Scientist: The target is actin-related protein 2/3 complex subunit 5 from Cryptophyceae: MPSEDEQHRVAIQAREKQVLQLLSRPSAALKAALTDPPYSAKSPDVRKSSMKVVVKAIQGVQEKEIAGVIDELSGEEQDVLMKYLYRGLEEVEACNSLLKWHAILTEKAGVGCIMRVLADRNKL

The starting nanobody, numbered sequentially, is: QVQLVESGGGLVQAGGSLRLSCAASGFTFSRGFYYWYRQAPGKEREWVAAILLSKRITEYADSVKGRFTISRDNAKNTVYLQMNSLKPEDTAVYYCYVLGRGIYWGQGTQVTVSA

A model of the two together, with the target as the first chain:
């Protein structure tokens, strides 16, 4: 059996291809990017690769469209997105865009989302 | 215990300026997100500005970009919103949010911009 990290790498590569095919449909691209988060990954490069796929899905989305994209996410998908936003802001990648998304997601999803993410043992 | 105290609101004529303050106590600075949101009568609350202290980056809603500046006082756990070229559509209750080890909101400060 491949290691968990190698299984995640294969899944993330496939997800990236799917996201790139969906970029003209931002909500679908973001939903695909949020699939199967690599919570069990041990290597930082696996988590970073997953983060880069999410960044690709949200780049180019104009501010006026962000709220609508978030509204199309389920509560679970919003929680996963919040986890990626916190991780991405720690790692400096695309920080200005991520800060805007974090602010808008915070308003739309409310404090319940943040409290669930901060308390959740599954980390990204 | 964390507390937020907002101040600096008031009545001002269009074209004028105000500076809002959000003073936080009960936590240390290490990292945090400070947001300003506003809520006009009959409308949903909307995000206005953000600062991420650990990275010293700021962002603004498109409707206020170029007119509003979010900043921080190095000495005093205080975040400011400088509001210039105010318009009647900026009339709202403005709220400070702090996200650090928990989630805290201020009680809000009223800004009224007359034509």
């Amino acid at each position: 059996m491949p290691s968990e990290d190698e299984q995640h790498r294969v899944a993330i590569q496939a997800r990236e291809k799917q996201v790139l095919q969906l970029l003209s449909r931002p909500s679908a691209a973001l939903k695909a990017a949020l699939t199967d988060p690599p919570y069990s990954a041990k290597s930082p490069d696996v988590r970073k690769s997953s983060m880069k796929v999410v960044v690709k899905a949200i780049q180019g989305v104009q501010e006026k469209e962000i709220a609508g994209v978030i509204d199309e996410l389920s509560g679970e998908e919003q929680d996963v997105l919040m986890k990626y936003l916190y991780r991405g802001l720690e790692e400096v990648e695309a920080c200005n865009s991520l800060l805007k998304w974090h602010a808008i997601l915070t308003e739309k999803a409310g404090v319940g989302c943040i409290m669930r993410v901060l308390a959740d043992r599954n980390k990204l | 215990q964390v507390q937020l105290v907002e101040s600096g609101g008031g009545l001002v004529q269009a074209g004028g300026s105000l500076r809002l303050s959000c003073a936080a106590s009960g936590f240390t600075f290490s990292r945090g997100f400070y947001y300003w949101y506003r809520q006009a009568p009959g409308k949903e609350r909307e995000w206005v500005a953000a600062i991420l202290l650990s990275k010293r980056i700021t962002e603004y809603a498109d409707s206020v970009k170029g007119r509003f500046t979010i900043s921080r006082d190095n000495a005093k756990n205080t975040v400011y919103l400088q509001m210039n070229s105010l318009k009647p559509e900026d009339t709202a209750v403005y709220y400070c949010y702090v996200l650090g080890r928990g989630i805290y909101w201020g009680q809000g400060t009223q800004v009224t911009v007359s034509a």

All structures and binding effects here are computed, not measured.

Is F29->S, at a CDR1 position with no steady target contact, tolerated without loss of affinity?

Colleague: Yes, predicted affinity is about unchanged. Serine makes no steady contact either, so the ring seems dispensable. We keep the starting design.

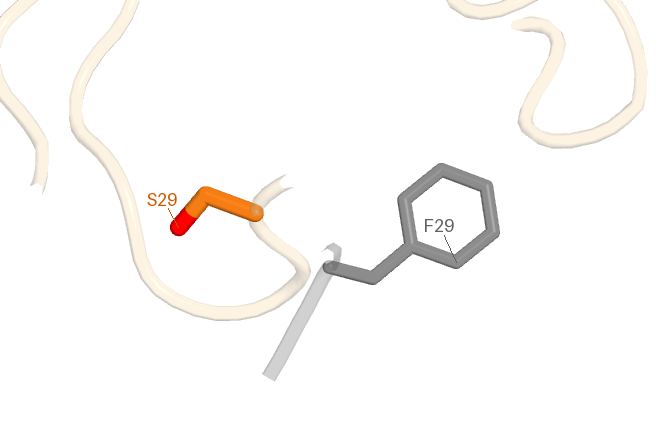
F29->S, with no target residue near enough to draw; close-ups show old side chains gray, new ones orange and target residues blue. Throughout, dashed lines are the polar contacts of just the one model drawn; the text follows the consensus of the predictions, so the two can differ.

Scientist: E59 in CDR2 hydrogen-bonds to target N96 and rests against target L99. Say we engineer E59->R. Gain, loss or no real change?

Colleague: A predicted loss. The binder shifts pose, and arginine touches target V92 instead. A positive charge probably sits badly near target K100.

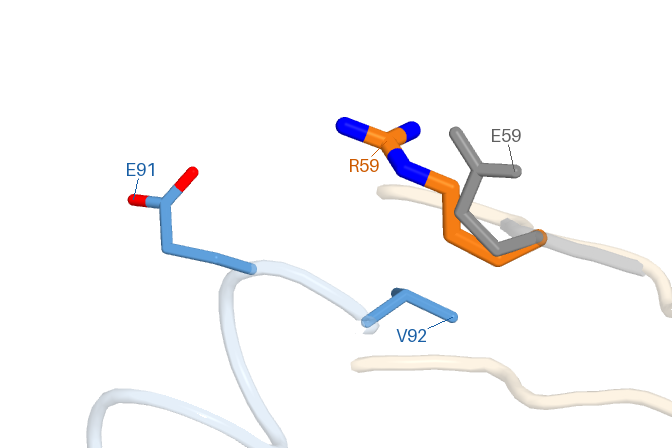
E59->R by target E91 and V92, with the old binder laid onto the new pose.

Scientist: The binder's L99, in CDR3, contacts target I114. Does L99->D bind more tightly than the working design?

Colleague: Yes, more tightly in the predictions. Aspartate gives up I114 but hydrogen-bonds to target Y86, while binder Y35 gains contact with target L99. The tyrosine's hydroxyl apparently rewards a polar partner. This becomes the working design.

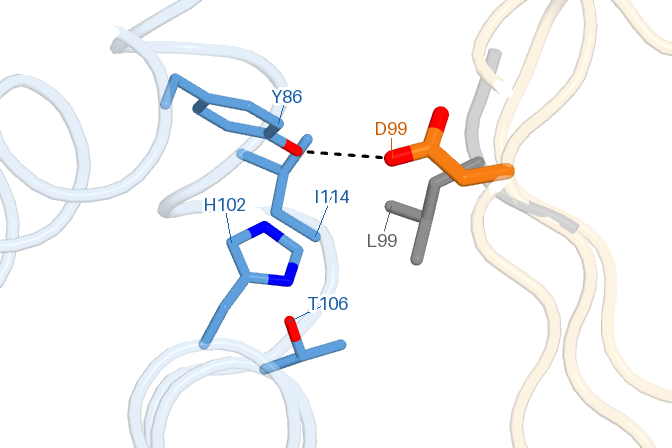
L99->D with target Y86, H102, T106 and I114.

Scientist: In CDR2, L52 lies against target L89 and L99, and I57 against target C95, N96 and L99. How would you classify the effect of L52->R + I57->F on binding?

Colleague: Greatly decreased, by prediction, with no reliable pose. A charge against two leucines could be costly, as could a bulky ring, but the swaps can't be separated.

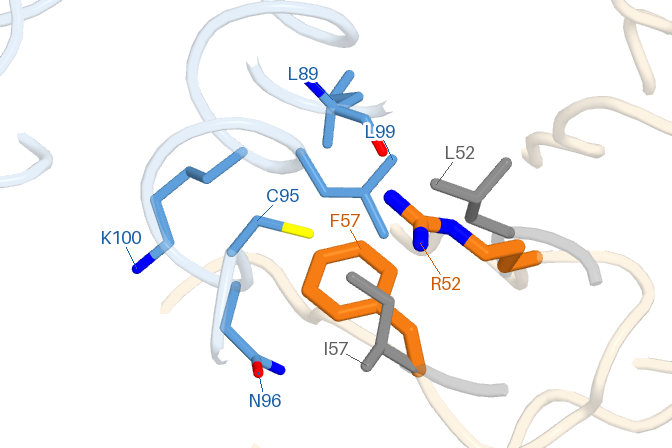
L52->R + I57->F laid onto the earlier pose, with target L89, C95, N96, L99 and K100.

Scientist: Nearby, binder K55 hydrogen-bonds to the backbone of target E90 and touches C95. Would L52->G + K55->R, which also replaces that leucine, be preferred?

Colleague: No, the working design is expected to bind far better. The variant finds no convincing placement. Arginine keeps the charge, but glycine plausibly leaves target L89 and L99 uncovered; either swap could contribute.

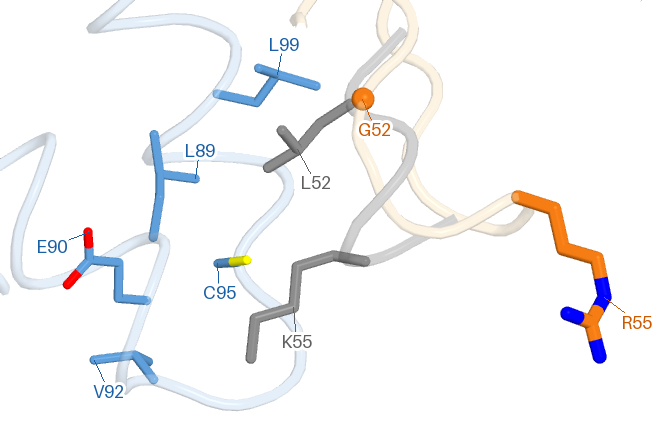
L52->G + K55->R laid onto the earlier pose, with target L89, E90, V92, C95 and L99.

Scientist: T58 in CDR2 makes a backbone hydrogen bond to target N96. Is L52->I + T58->V, again changing the residue over the target's leucines, tolerated?

Colleague: No, predicted affinity falls sharply. Isoleucine still reaches both leucines, but V58 loses the hydrogen bond and only grazes the target. Binder F33, R45 and I57 lose contacts too. Small shape changes may unsettle CDR2, though neither swap is isolated.

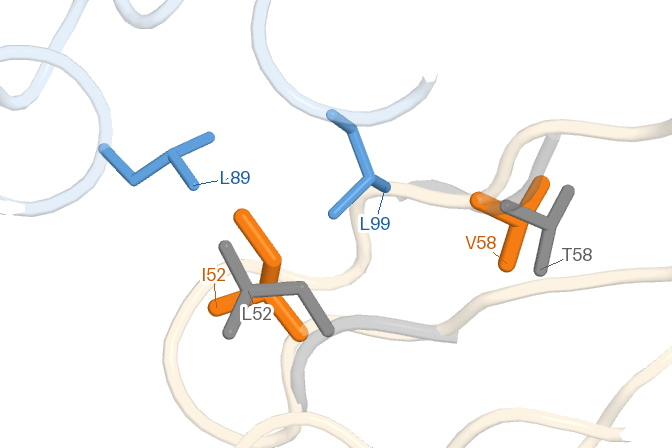
L52->I + T58->V with target L89 and L99.

Scientist: Y97, at the base of CDR3, leans on target T106. What if we put in Y97->W?

Colleague: No real change is predicted. Tryptophan keeps T106 and also reaches target I114, so there seems to be room for a larger ring, without reward. Tyrosine stays.

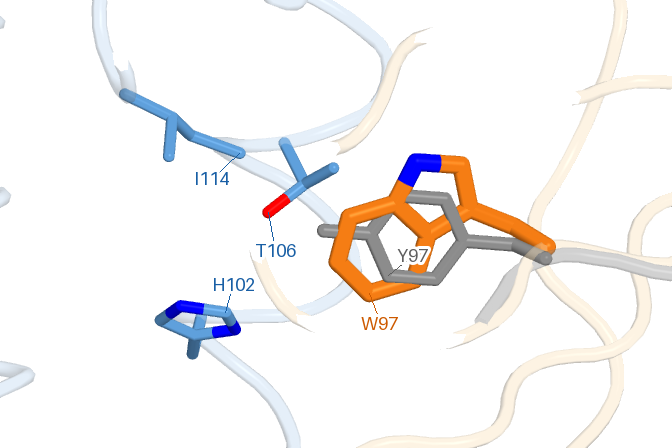
Y97->W with target H102, T106 and I114.

Scientist: F33 in CDR1 nestles among target Y86, L89, L99 and H102. Does F33->L bind more tightly?

Colleague: No, about as tightly in the model. Leucine loses Y86 and only brushes the rest. The thinner contacts don't explain the tie, though a smaller hydrophobic residue may suffice. We keep phenylalanine.

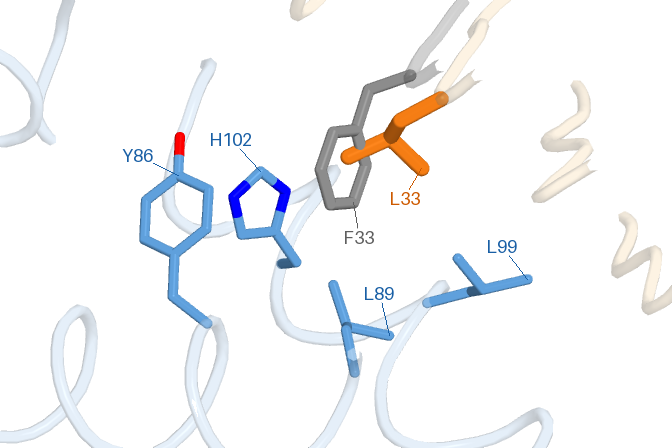
F33->L with target Y86, L89, L99 and H102.

Scientist: Binder Y97 touches target T106, and binder D99 bonds to target Y86. Does Y97->H + D99->P increase binding, decrease it or leave it unchanged?

Colleague: Predicted binding decreases drastically, and no dependable pose emerges. Proline can't make aspartate's hydrogen bond and constrains the backbone, while histidine is smaller and more polar than tyrosine. Either could be responsible.

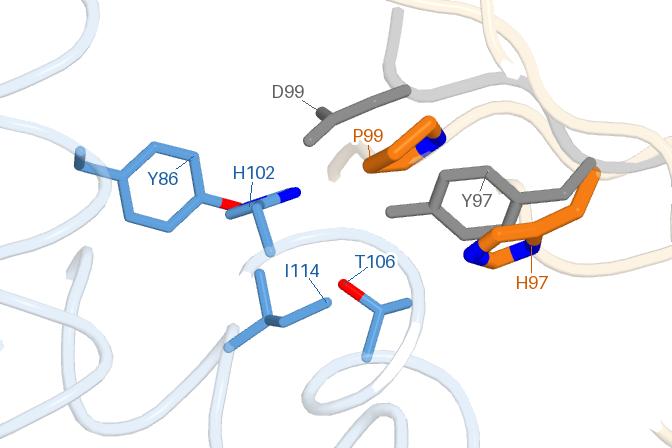
Y97->H + D99->P laid onto the earlier pose, with target Y86, H102, T106 and I114.

Scientist: In CDR2, K55 holds target E90's backbone, while R56 has no lasting contact. Would K55->G + R56->G be preferred?

Colleague: No, the predictions strongly favor the working design. Neither glycine engages the target, and binder F33, Y35 and W47 lose hydrophobic contacts. The pair removes positive charge near target E90 and E91 and probably loosens the loop.

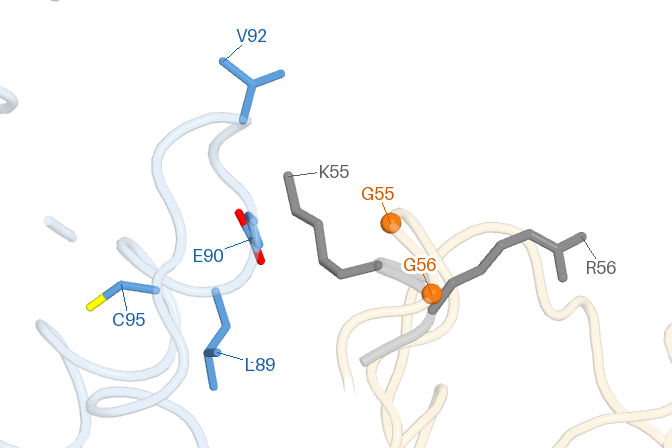
K55->G + R56->G with target L89, E90, V92 and C95.

Scientist: Binder F33 and I57 both contact target L99, with F33 also reaching Y86, L89 and H102, and I57 reaching C95 and N96. Is F33->S + I57->L tolerated?

Colleague: No, much of the predicted affinity is lost, leaving no trustworthy pose. Unlike leucine at 33, serine may be too small and polar for this patch, but the reshaped residue 57 could also matter.

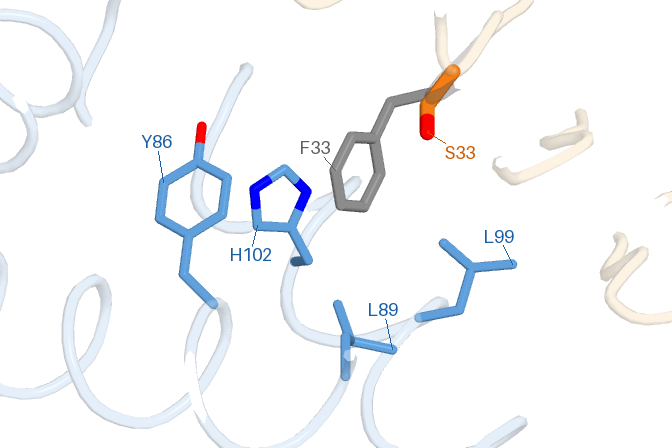
F33->S, from this pair, laid onto the earlier pose with target Y86, L89, L99 and H102.

Scientist: R31 in CDR1 grazes target L118, and I103 in CDR3 contacts target V111 and I114. Say we make R31->D + I103->V. Gain, loss or no real change?

Colleague: A predicted gain, and both swaps enter the working design. Aspartate makes no steady contact and valine keeps only I114, so the contacts don't explain the improvement or show which swap earns it.

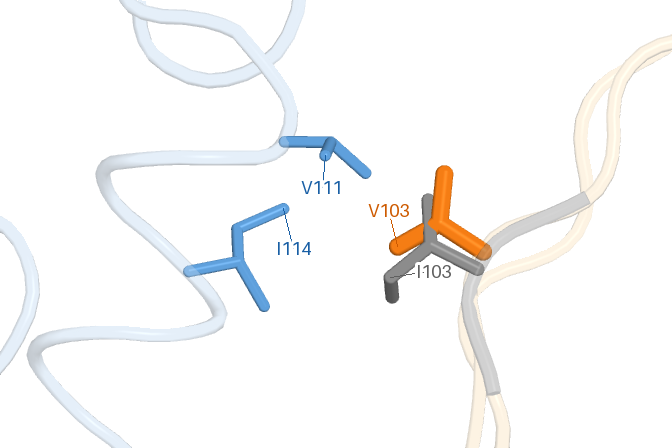
I103->V, from this pair, with target V111 and I114.

Scientist: Binder F29 still has no steady partner. Does F29->S bind more tightly on this background?

Colleague: No, computed binding is again about the same. Serine also stays off the target, suggesting this position lies outside the interface. F29 remains.

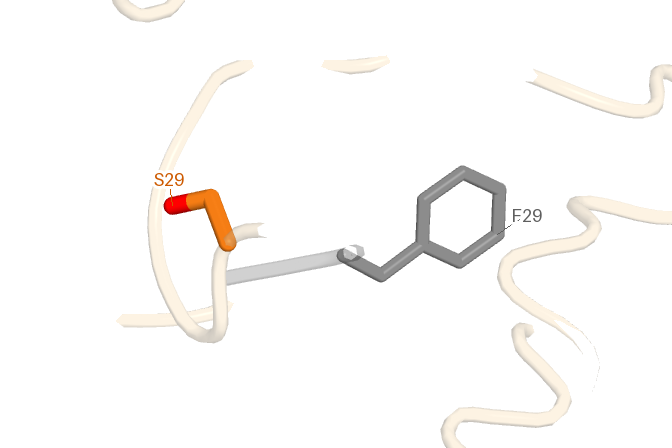
F29->S, with no target residue within drawing range.

Scientist: Y35 in CDR1 hydrogen-bonds to target H102 and packs against it, L99 and A103. How would you classify Y35->S?

Colleague: Decreased, in the predictions. Serine has no steady contact, and binder R45 loses its salt bridge to target E107. New contacts from binder W47 and K55 don't compensate. Serine keeps a hydroxyl but probably lacks the reach and packing surface of the ring.

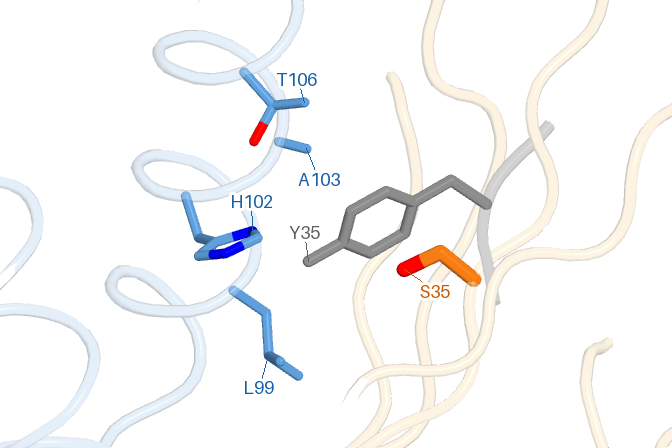
Y35->S with target L99, H102, A103 and T106.

Scientist: Binder E59 now touches target N96 and K100, and binder D99 bonds to target Y86. Would E59->D + D99->E be preferred?

Colleague: Yes, it is predicted to bind better and becomes the working design. D59 forms a salt bridge with target K100. E99 keeps the Y86 bond and adds packing on Y86 and I114. Each acid's length may suit its site better, though the credit can't be divided.

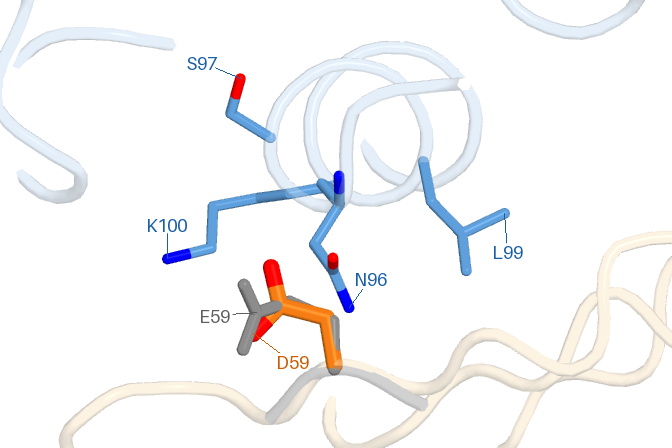
E59->D, from this pair, with target N96, S97, L99 and K100.

Scientist: Is D59->G, at the binder residue now paired with target K100, tolerated?

Colleague: No, modelled affinity drops steeply. Glycine only skims target N96 and L99, and binder Y35, W47 and L52 lose contacts. Binder D62 picks up K100, but that isn't enough. Together with the arginine result, this suggests position 59 needs an acid.

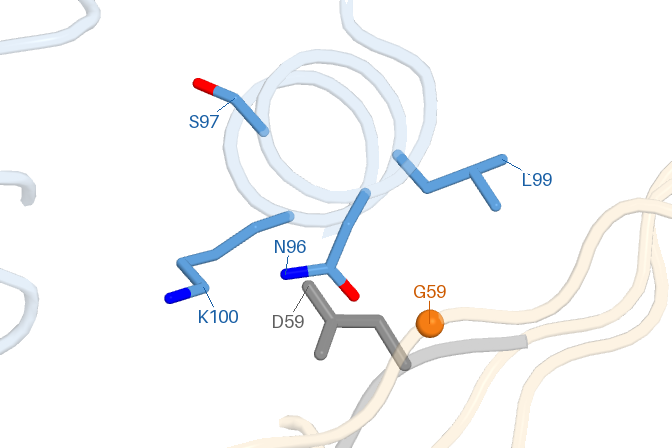
D59->G with target N96, S97, L99 and K100.

Scientist: Binder Y97 still rests on target T106. What if we introduce Y97->H alone?

Colleague: A large predicted loss, although histidine still touches T106. The contacts don't account for it. Since tryptophan is tolerated, the site may need a large, less polar ring. This swap might also explain the earlier loss alongside proline.

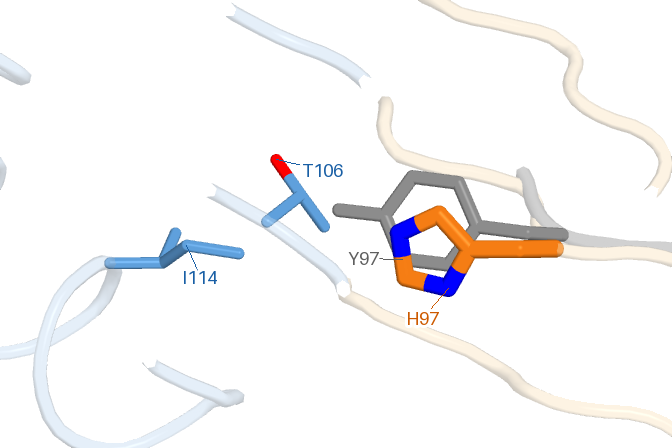
Y97->H with target T106 and I114.

Scientist: Which design comes out best overall?

Colleague: The one carrying R31->D + E59->D + L99->E + I103->V. It is predicted to bind far better than the start, with a confidently modelled interface: QVQLVESGGGLVQAGGSLRLSCAASGFTFSDGFYYWYRQAPGKEREWVAAILLSKRITDYADSVKGRFTISRDNAKNTVYLQMNSLKPEDTAVYYCYVEGRGVYWGQGTQVTVSA

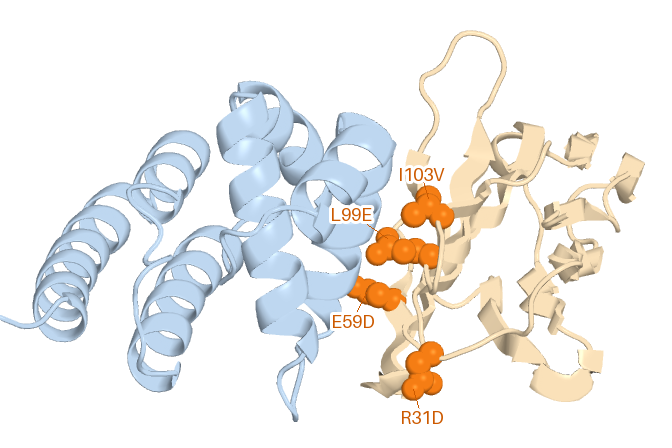
The final complex, with target pale blue, binder pale orange and changed side chains as orange spheres.

Scientist: So what does this target want from a binder?

Colleague: The predictions favor hydrophobic cover over a helical surface, with polar anchors around it. Binder F33, L52 and I57 gather around target L99, while Y35 packs on and hydrogen-bonds to target H102. Framework residues Y37, R45 and W47, never swapped here, hold the stretch from target K100 to E107.

They also favor an acid at binder 59 for target K100, an acid at 99 for target Y86, and tyrosine or tryptophan at 97 against target T106. The best design keeps K55 bonded to the backbone of target E90 and E91. Position 29 accepts serine, and 33 accepts leucine.

They argue against arginine or glycine at 59, serine at 35 and histidine at 97. Every design changing 52, 55 or 57 is predicted to bind far worse, so that part of CDR2 is best left alone, though those swaps all come in pairs.